# Antibody variants against a bacterial quercetin dioxygenase-like cupin family protein

Target sequence: MDTLIRRAEARRTTTPNATMTTFASPTQGASRQALWRVEMAPGAAGPDHVMAGEQIWAVVAGAARVEVAGEVADLGPGDTLVLPAGVLRRIHADADRGLEAVVTGPGDDTASGPGREPVVPPWIA

Starting antibody Fv, numbered sequentially along each chain: VH: EVQLVQSGAEVKKPGASVKVSCKASGYTFRYYPMHWVRQAPGQGLEWIGGILIFFDETFYRRKFQGRVTMTADTSTSTVYMELSSLRSEDTAVYYCARLKDKSDSGFGYWGQGTLVTVSS VL: DVQVTQSPSSLSASVGDRVTITCRSSQSLLDRWGNNYLSWYLHKPGKAPQLLIYEASNRASGVPDRFSGSGSGTDFTLTISSLQPEDFATYYCQQLYELPWTFGQGTKVEIK

Predicted structure:
């Protein structure tokens, strides 16, 4: 059934800064939402970027410092951060523990940077 | 149909640079990373690095760090790989390659290859 | 870095033979969700490599069913159940578990 997605059906996407494992998305269970796990090695930092939709980040292990809308949020296991649509963000994994988080957002969400056209990231699609 | 078409063969002297192009068609160019793989005569395949086009973010194998630059031109759907300070051991066929799908499931699409010969 | 090593480096076989090639990884390629990030390629002189198997055991589109992959963790096998004349080539495994992605050294299959 399209509604049950087994553990082994998770798909993996690697970038320089993170590894994403997608559990559900428009192409994976026909969901209008996407759900994935992000893993960042100790000290890794993602790019500055904007998402067209809202994202929710729930920290499972490690820690992160998130720059969002000119402010800083420090996250540890069990913390949840709601990242508003249209707001510049950058994720910094803890220097010693790295970061593991579960993230959700719209399945048609797009990422963009200064002067760049929006794109649906592979781990969301 | 996905197609990757590379620039033609190059002959270079040691110390020079070479820039190989890879023009993509048949898919939405900026949604997929582009990778580069080479094969020197008598040797196996060697991954050089890649570019995550939508963030303009590169990742290079350590041995090439400082000598390789990968760029993309979204207006022409073309990726470039430039390798500088060429040595005779850089003689190889260079391939651009794209993943089969949006996950890490192997290189399903390849360019035809570009022979770069470095000789004194 | 993760290293993958193939065995044998070369072999000779006759049309119709069953051929096996092994690939051993210096660390497990199995993620916590049960997937193995190993692919197999066929490469002929003057042509681009062709993906045969992805995620250890899945046949790529258009690949004949005589090709199969198996294994998990650190030990993987490519099997050609009945070798055909067009199958002489060099075969490569590749790990995609951890950057830098690395290829095995290759196995040359020659038809007698």
């Amino acid at each position: 059934m399209d509604t049950l997605i087994r553990r082994a059906e998770a798909r993996r996407t690697t970038t320089p800064n993170a590894t994403m494992t997608t559990f559900a998305s428009p192409t994976q269970g026909a969901s209008r939402q996407a759900l994935w796990r992000v893993e960042m090695a100790p000290g890794a930092a993602g790019p500055d970027h904007v998402m067209a939709g809202e994202q929710i980040w729930a920290v499972v292990a490690g820690a992160a410092r998130v720059e969002v809308a000119g402010e800083v949020a420090d996250l540890g296991p069990g913390d949840t951060l709601v990242l508003p649509a249209g707001v510049l963000r950058r994720i910094h994994a803890d220097a010693d523990r790295g970061l593991e988080a579960v993230v959700t957002g719209p399945g048609d969400d797009t990422a963009s940077g200064p002067g760049r056209e929006p794109v649906v990231p592979p781990w969301i699609a | 149909e996905v197609q990757l078409v590379q620039s033609g063969a190059e002959v270079k002297k040691p110390g020079a640079s070479v820039k190989v192009s890879c023009k993509a068609s048949g898919y939405t160019f900026r949604y997929y990373p582009m990778h580069w793989v080479r094969q020197a005569p008598g040797q196996g395949l060697e991954w050089i690095g890649g570019i995550l086009i939508f963030f303009d973010e590169t990742f290079y194998r350590r041995k090439f760090q400082g000598r390789v630059t990968m760029t993309a031109d979204t207006s022409t759907s073309t990726v470039y790989m430039e390798l500088s300070s060429l040595r005779s051991e850089d003689t190889a066929v260079y391939y651009c390659a794209r993943l089969k799908d949006k996950s890490d499931s192997g290189f399903g699409y390849w360019g035809q290859g570009t022979l770069v010969t470095v000789s004194s | 870095d993760v290293q993958v090593t193939q065995s044998p480096s070369s072999l000779s076989a006759s049309v119709g033979d069953r051929v096996t090639i092994t690939c051993r990884s210096s660390q497990s390629l199995l993620d916590r969700w049960g997937n193995n990030y190993l692919s197999w390629y066929l490469h002929k002189p003057g042509k681009a490599p062709q993906l045969l198997i992805y995620e250890a055991s899945n046949r790529a589109s258009g690949v004949p069913d005589r090709f199969s992959g198996s294994g998990s963790g650190t030990d993987f096998t490519l099997t050609i159940s009945s070798l055909q004349p067009e199958d002489f080539a060099t075969y490569y495994c590749q790990q995609l578990y951890e950057l830098p992605w690395t290829f095995g050294q290759g196995t040359k299959v020659e038809i007698k």

All structures and binding effects here are computed predictions, not laboratory measurements.

## Step 1: heavy K102E / light L96K

Would heavy K102E / light L96K set back our baseline, the starting design?

Prediction: Yes, modelled binding worsens greatly.

Heavy Lys102 rests against target Pro122 and hydrogen-bonds through its backbone to target Thr13, while the light Leu96 backbone bonds to target Arg12. The variant cannot be placed reliably. A lysine near that arginine may be repelled, but either swap could be responsible.

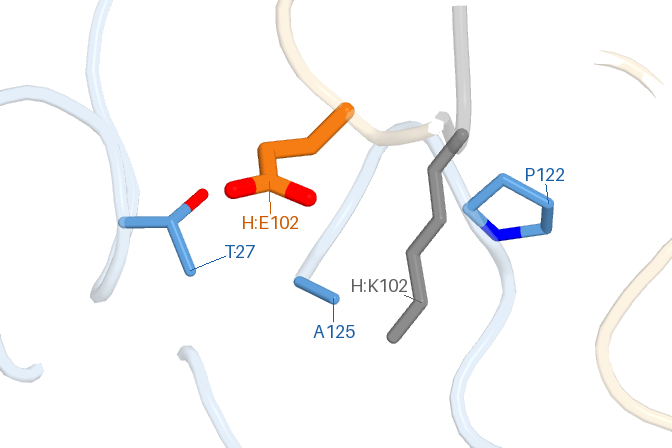
Heavy K102E is overlaid on the baseline pose, old side chain gray and new orange, with target Thr27, Pro122 and Ala125 in blue. Dashes in these pictures mark polar contacts in a single prediction; the text follows the consensus of the predictions, so the two can differ.

## Step 2: heavy D104L / light N35R

Would trading the baseline for heavy D104L / light N35R improve our binder?

Prediction: No, a large setback.

Heavy Asp104 lies along target Arg12, Thr13 and Thr14, hydrogen-bonding at both ends. Light Asn35 bonds to the target backbone at Ala8 and Ala10. No dependable pose emerges, perhaps because leucine's side chain cannot hydrogen-bond and arginine needs more room than asparagine.

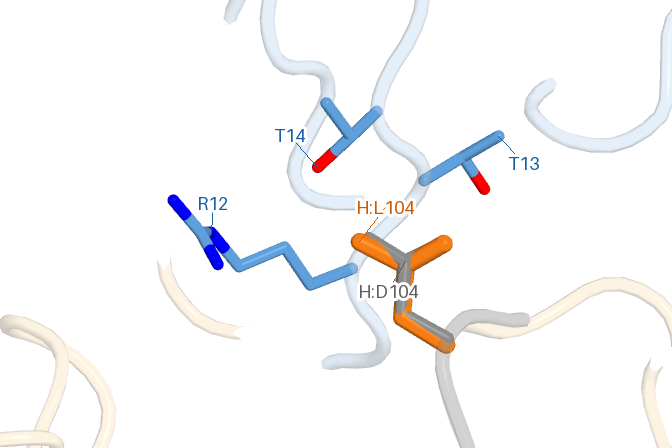
Heavy D104L is overlaid on the baseline pose beside target Arg12, Thr13 and Thr14.

## Step 3: heavy D104K / light L99W

Which tag fits heavy D104K / light L99W: better, worse or tie?

Prediction: Worse, by far.

Heavy Asp104 and light Leu99 both meet target Thr14. The new contacts are uncertain, but lysine would bring positive charge toward target Arg12, and tryptophan could crowd the threonine.

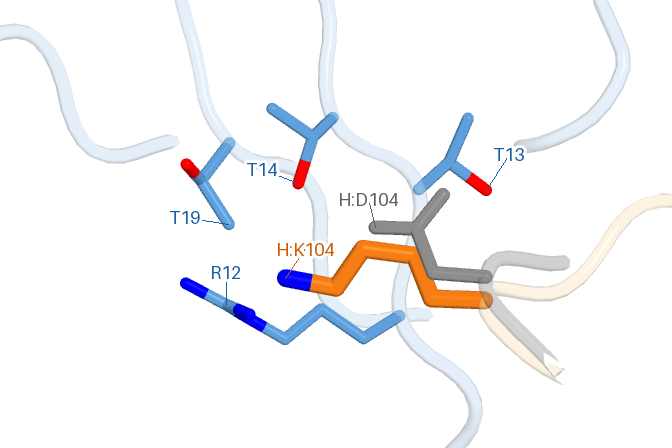
Heavy D104K is overlaid on the baseline pose beside target Arg12, Thr13, Thr14 and Thr19.

## Step 4: light R32K/N35D

Would light R32K/N35D be a move backward?

Prediction: Yes, expected binding falls sharply.

Light Arg32 forms salt bridges with target Glu39 and Glu100, and light Asn35 bonds to the target backbone. The variant has no trustworthy placement. Lysine keeps the charge but lacks arginine's broad bonding tip, and aspartate lacks asparagine's hydrogen-bond donor, so either could hurt.

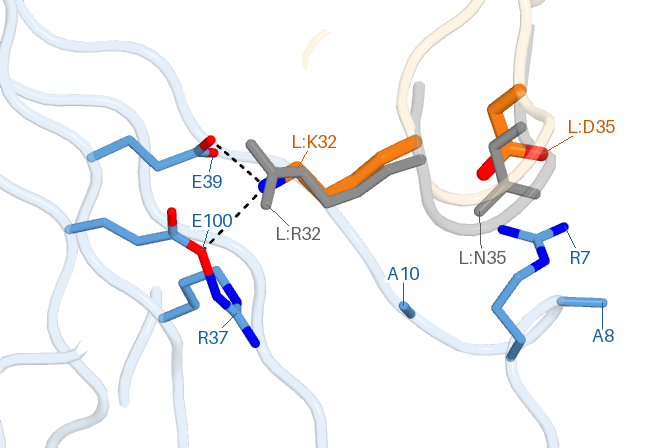
Light R32K/N35D is shown with target Arg7, Ala8, Ala10, Arg37, Glu39 and Glu100.

## Step 5: heavy F55H/D104Y

Would heavy F55H/D104Y improve on the baseline?

Prediction: No, a severe setback.

Heavy Phe55 sits against target Pro47, His49, Ala111 and Trp123. Histidine is more polar, while tyrosine may be too bulky for the place heavy Asp104 holds beside target Thr14. Without a reliable pose, these remain guesses. The starting design is still the baseline.

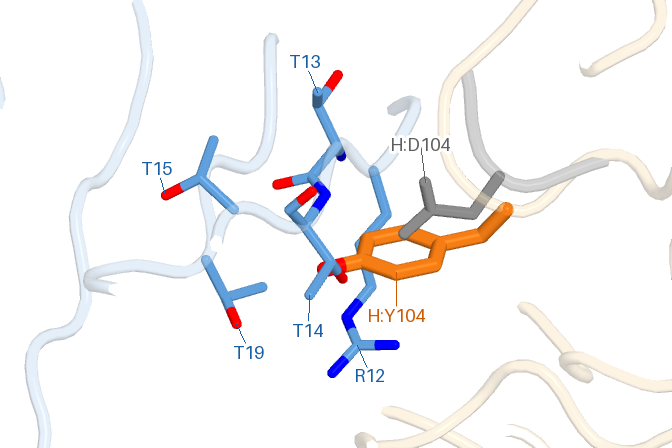
Heavy D104Y is overlaid on the baseline pose beside target Arg12 through Thr15 and Thr19.

## Step 6: heavy Y31G / light W33D

Is heavy Y31G / light W33D better, worse or a tie?

Prediction: Better, and both swaps enter the baseline.

Light Trp33 lies against target Arg7, Ala10, Thr21, Phe23 and Arg37. Aspartate keeps the Arg7 contact and forms a salt bridge with Arg37. Heavy Tyr31 leans on target Val119, which glycine only grazes. Elsewhere, heavy Asp104 gains a salt bridge to target Arg12. An acid plausibly suits these target arginines, though neither swap is tested alone.

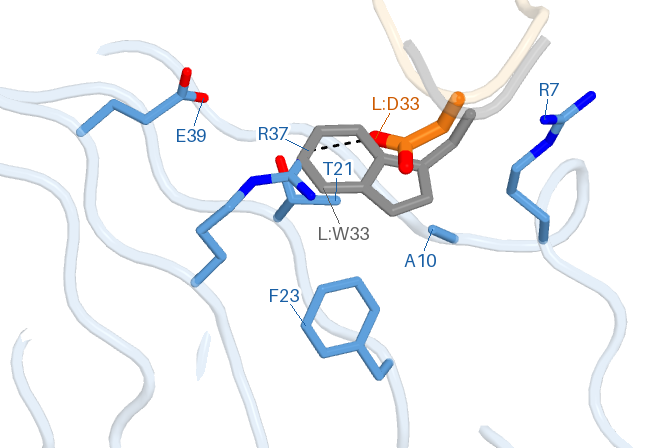
Light W33D is shown with target Arg7, Ala10, Thr21, Phe23, Arg37 and Glu39.

## Step 7: heavy E57S/D104N

Would heavy E57S/D104N set this binder back?

Prediction: Yes, computed binding is far weaker.

Serine loses the hydrogen bond from heavy Glu57 to target Asn17. Heavy Asn104 keeps aspartate's hydrogen bonds to target Arg12 and Thr14, but loses the salt bridge and the close fit against Thr13 and Thr14. Since the two have similar shapes, charge may matter here, although the serine could share the blame.

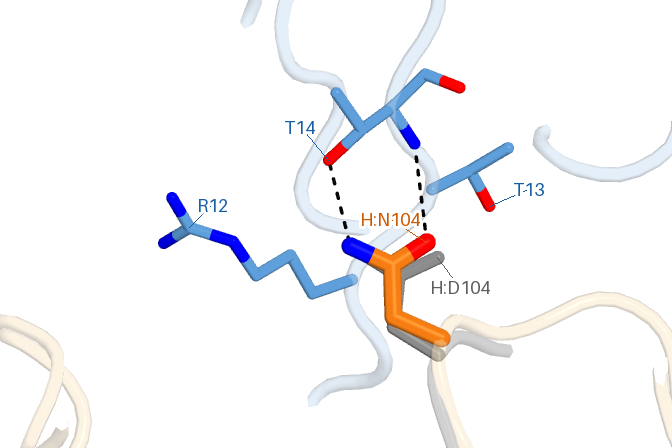
Heavy D104N is shown with target Arg12, Thr13 and Thr14.

## Step 8: light R32S/N35V

Would replacing the baseline with light R32S/N35V help?

Prediction: No, a setback.

Light Ser32 hydrogen-bonds to target Arg37 but gives up the salt bridges to Glu39 and Glu100. Light Val35 still touches target Ala8 without bonding to its backbone, and light Asp33 loses its salt bridge. These losses seem to outweigh any relief from removing a positive charge beside target Arg37.

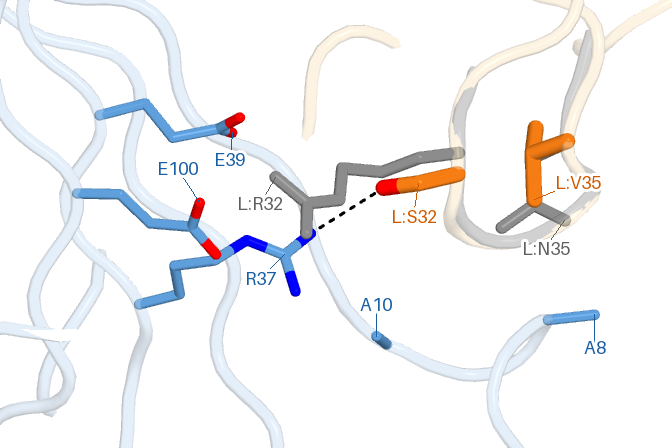
Light R32S/N35V is shown with target Ala8, Ala10, Arg37, Glu39 and Glu100.

## Step 9: heavy F55L / light D31Y

How would you tag heavy F55L / light D31Y: better, worse or tie?

Prediction: Better, and both swaps carry forward.

Light Asp31 only brushes target Arg12, whereas tyrosine lies against it and hydrogen-bonds to target Thr21 and Glu39. Heavy Leu55 trades phenylalanine's contacts with target Pro47, His49 and Ala111 for a backbone bond to Arg116. Light Asp33 lets go of target Arg7 and Arg37. Tyrosine's reach may repay these losses, but leucine could also contribute.

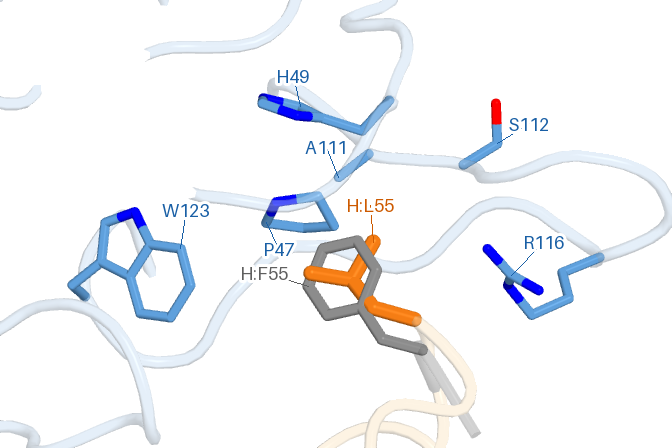
Heavy F55L is shown with target Pro47, His49, Ala111, Ser112, Arg116 and Trp123.

## Step 10: heavy F54L/E57D

Would heavy F54L/E57D be a move backward?

Prediction: No, a move forward, and both swaps join the baseline.

Heavy Leu54 keeps phenylalanine's contacts with target Ala111, Val119, Pro121 and Trp123, losing Pro122 and a backbone bond to Arg116. Heavy Asp57 leaves target Pro47 but still touches Pro16 and bonds to Asn17. Smaller side chains may let the loop settle closer, since heavy Leu52 now reaches target Pro16 and Trp123, and heavy Leu55 reaches target His49.

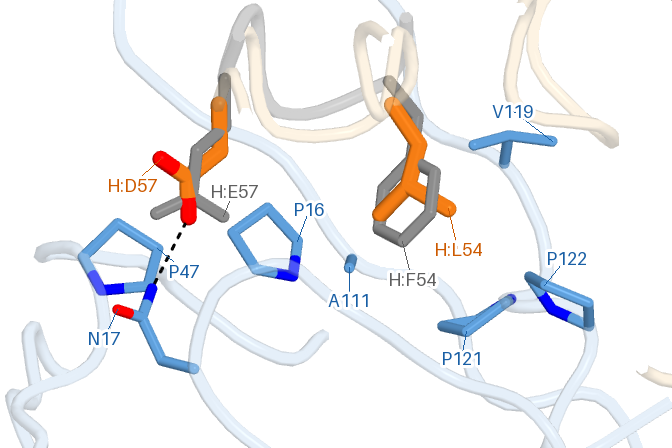
Heavy F54L/E57D is shown with target Pro16, Asn17, Pro47, Ala111, Val119, Pro121 and Pro122.

## Step 11: light Y31F/L99M

Would switching to light Y31F/L99M improve our binder?

Prediction: No, it loses ground.

Light Phe31 stays against target Arg12 and adds Thr19, but has no hydroxyl to bond to Glu39. Light Met99 touches target Thr14 as leucine does. The missing hydrogen bond is a plausible cost, though methionine or looser packing elsewhere may matter too.

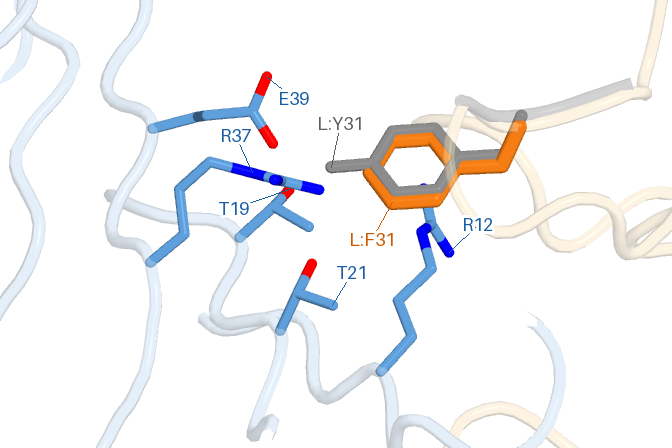
Light Y31F is shown with target Arg12, Thr19, Thr21, Arg37 and Glu39.

## Step 12: heavy R30A / light Y31D

Does heavy R30A / light Y31D come out better, worse or tied?

Prediction: Tied, so the baseline stays.

Heavy Ala30 still touches target Val119, shedding both arginine's bond to the target Glu117 backbone and its like charge near target Arg116. Light Asp31 loses tyrosine's hold on target Arg12 and Glu39, but light Asp33 regains its salt bridge to target Arg37. Gains and losses may cancel.

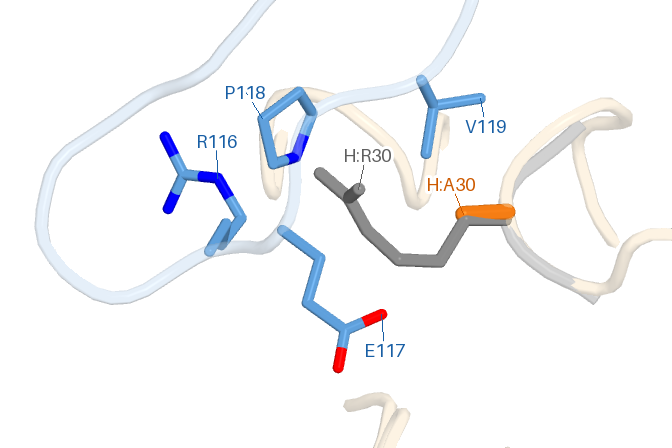
Heavy R30A is shown with target Arg116, Glu117, Pro118 and Val119.

## Step 13: heavy D57G/D104E

Would heavy D57G/D104E set the design back?

Prediction: Yes, modelled binding drops steeply.

Heavy Asp57 bonds to target Asn17, and heavy Asp104 to target Arg12 and Thr14. The variant's position is unresolved. Glutamate keeps the charge but is longer, so exact reach may matter, while glycine removes a side chain and may loosen its loop.

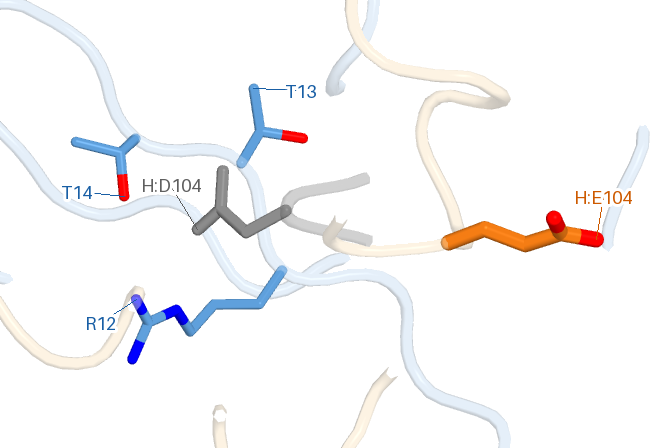
Heavy D104E is overlaid on the baseline pose beside target Arg12, Thr13 and Thr14.

## Step 14: heavy D57Q/K102Y

Would heavy D57Q/K102Y serve better than the baseline?

Prediction: No, a setback.

Heavy Gln57 touches target Pro16 and Pro47 but lacks aspartate's bond to Asn17. Heavy Tyr102 keeps lysine's contacts with target Thr13, Pro122 and Ala125 and adds Arg11. The extra surface apparently fails to make up for the lost bond or charges.

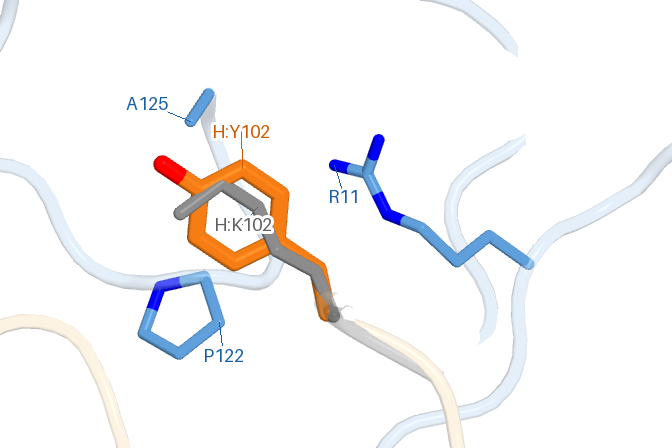
Heavy K102Y is shown with target Arg11, Pro122 and Ala125.

## Step 15: heavy K102Y / light Y97W

Which describes heavy K102Y / light Y97W: better, worse or tie?

Prediction: Worse.

Heavy Tyr102 again adds target Arg11, and light Trp97 keeps the backbone bond to target Arg12. The contacts do not explain the decline. Heavy K102Y is suspect because it recurs, but it is never tested alone.

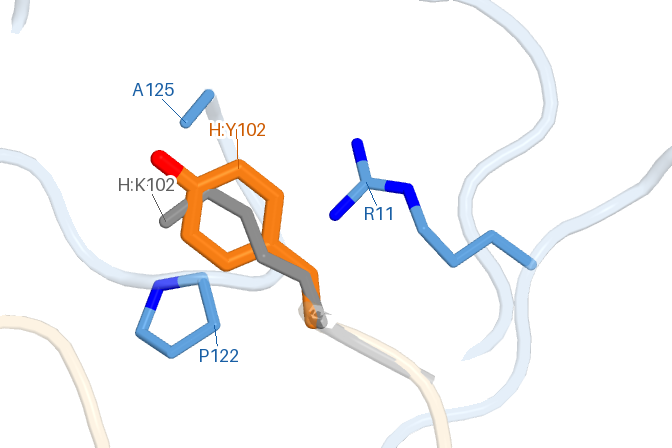
Heavy K102Y is drawn beside target Arg11, Pro122 and Ala125.

## Step 16: heavy D56Q / light Y31A

Would heavy D56Q / light Y31A be a move backward?

Prediction: Yes, expected binding is much weaker.

Heavy Asp56 has no lasting target contact, and glutamine merely skims target Arg116. Light Ala31 loses tyrosine's bond to target Glu39 and most of its contact with Arg12. Heavy Leu52 and Leu55 also lose some packing. Unlike in step 12, no salt bridge returns to offset the missing tyrosine, which may partly explain the difference.

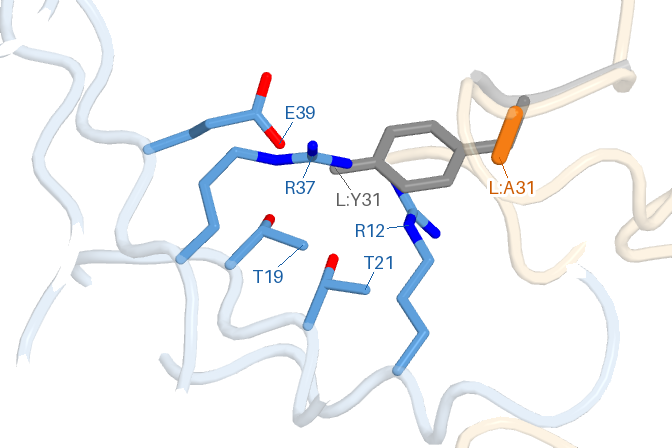
Light Y31A is shown with target Arg12, Thr19, Thr21, Arg37 and Glu39.

## The design and what the target wants

The best design is the baseline from step 10, carrying heavy Y31G/F54L/F55L/E57D and light D31Y/W33D. It is predicted to bind far better than the start, with a confidently modelled interface.

Final sequence: VH: EVQLVQSGAEVKKPGASVKVSCKASGYTFRGYPMHWVRQAPGQGLEWIGGILILLDDTFYRRKFQGRVTMTADTSTSTVYMELSSLRSEDTAVYYCARLKDKSDSGFGYWGQGTLVTVSS VL: DVQVTQSPSSLSASVGDRVTITCRSSQSLLYRDGNNYLSWYLHKPGKAPQLLIYEASNRASGVPDRFSGSGSGTDFTLTISSLQPEDFATYYCQQLYELPWTFGQGTKVEIK

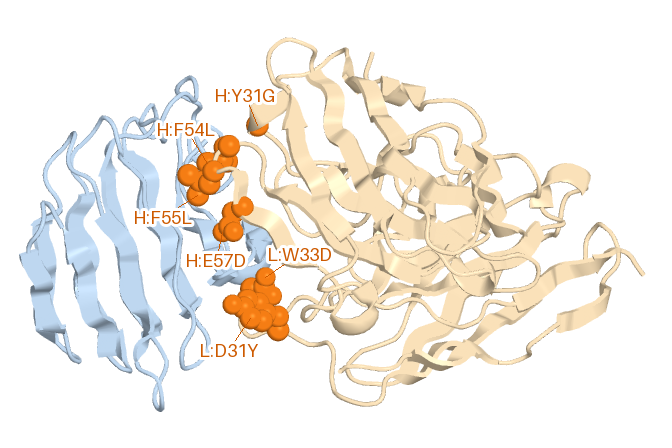
The whole final complex shows the target in pale blue and the binder in pale orange, with side chains that differ from the start as orange spheres.

Because the swaps come in pairs, preferences at single positions are inferences. The predictions most consistently favor aspartate at heavy 104, matched in charge and length to the target strand from Arg12 to Thr14. Light Tyr37 and the backbones of light Leu96 and Tyr97 also hold target Arg12. Nearby, they favor tyrosine at light 31 for target Arg12 and Glu39, although aspartate ties when paired with heavy R30A. They also favor arginine at light 32 for target Glu39 and Glu100, and asparagine at light 35 for the target Ala8 backbone.

On the largely nonpolar target surface around Pro47, Val119 and Trp123, the predictions favor leucines at heavy 52, 54 and 55. A short acid at heavy 57 suits target Asn17, and lysine remains preferred at heavy 102. They argue against replacing heavy Asp104, even conservatively, against removing polar bonds without compensation, and against adding aromatic bulk merely to touch more of the target.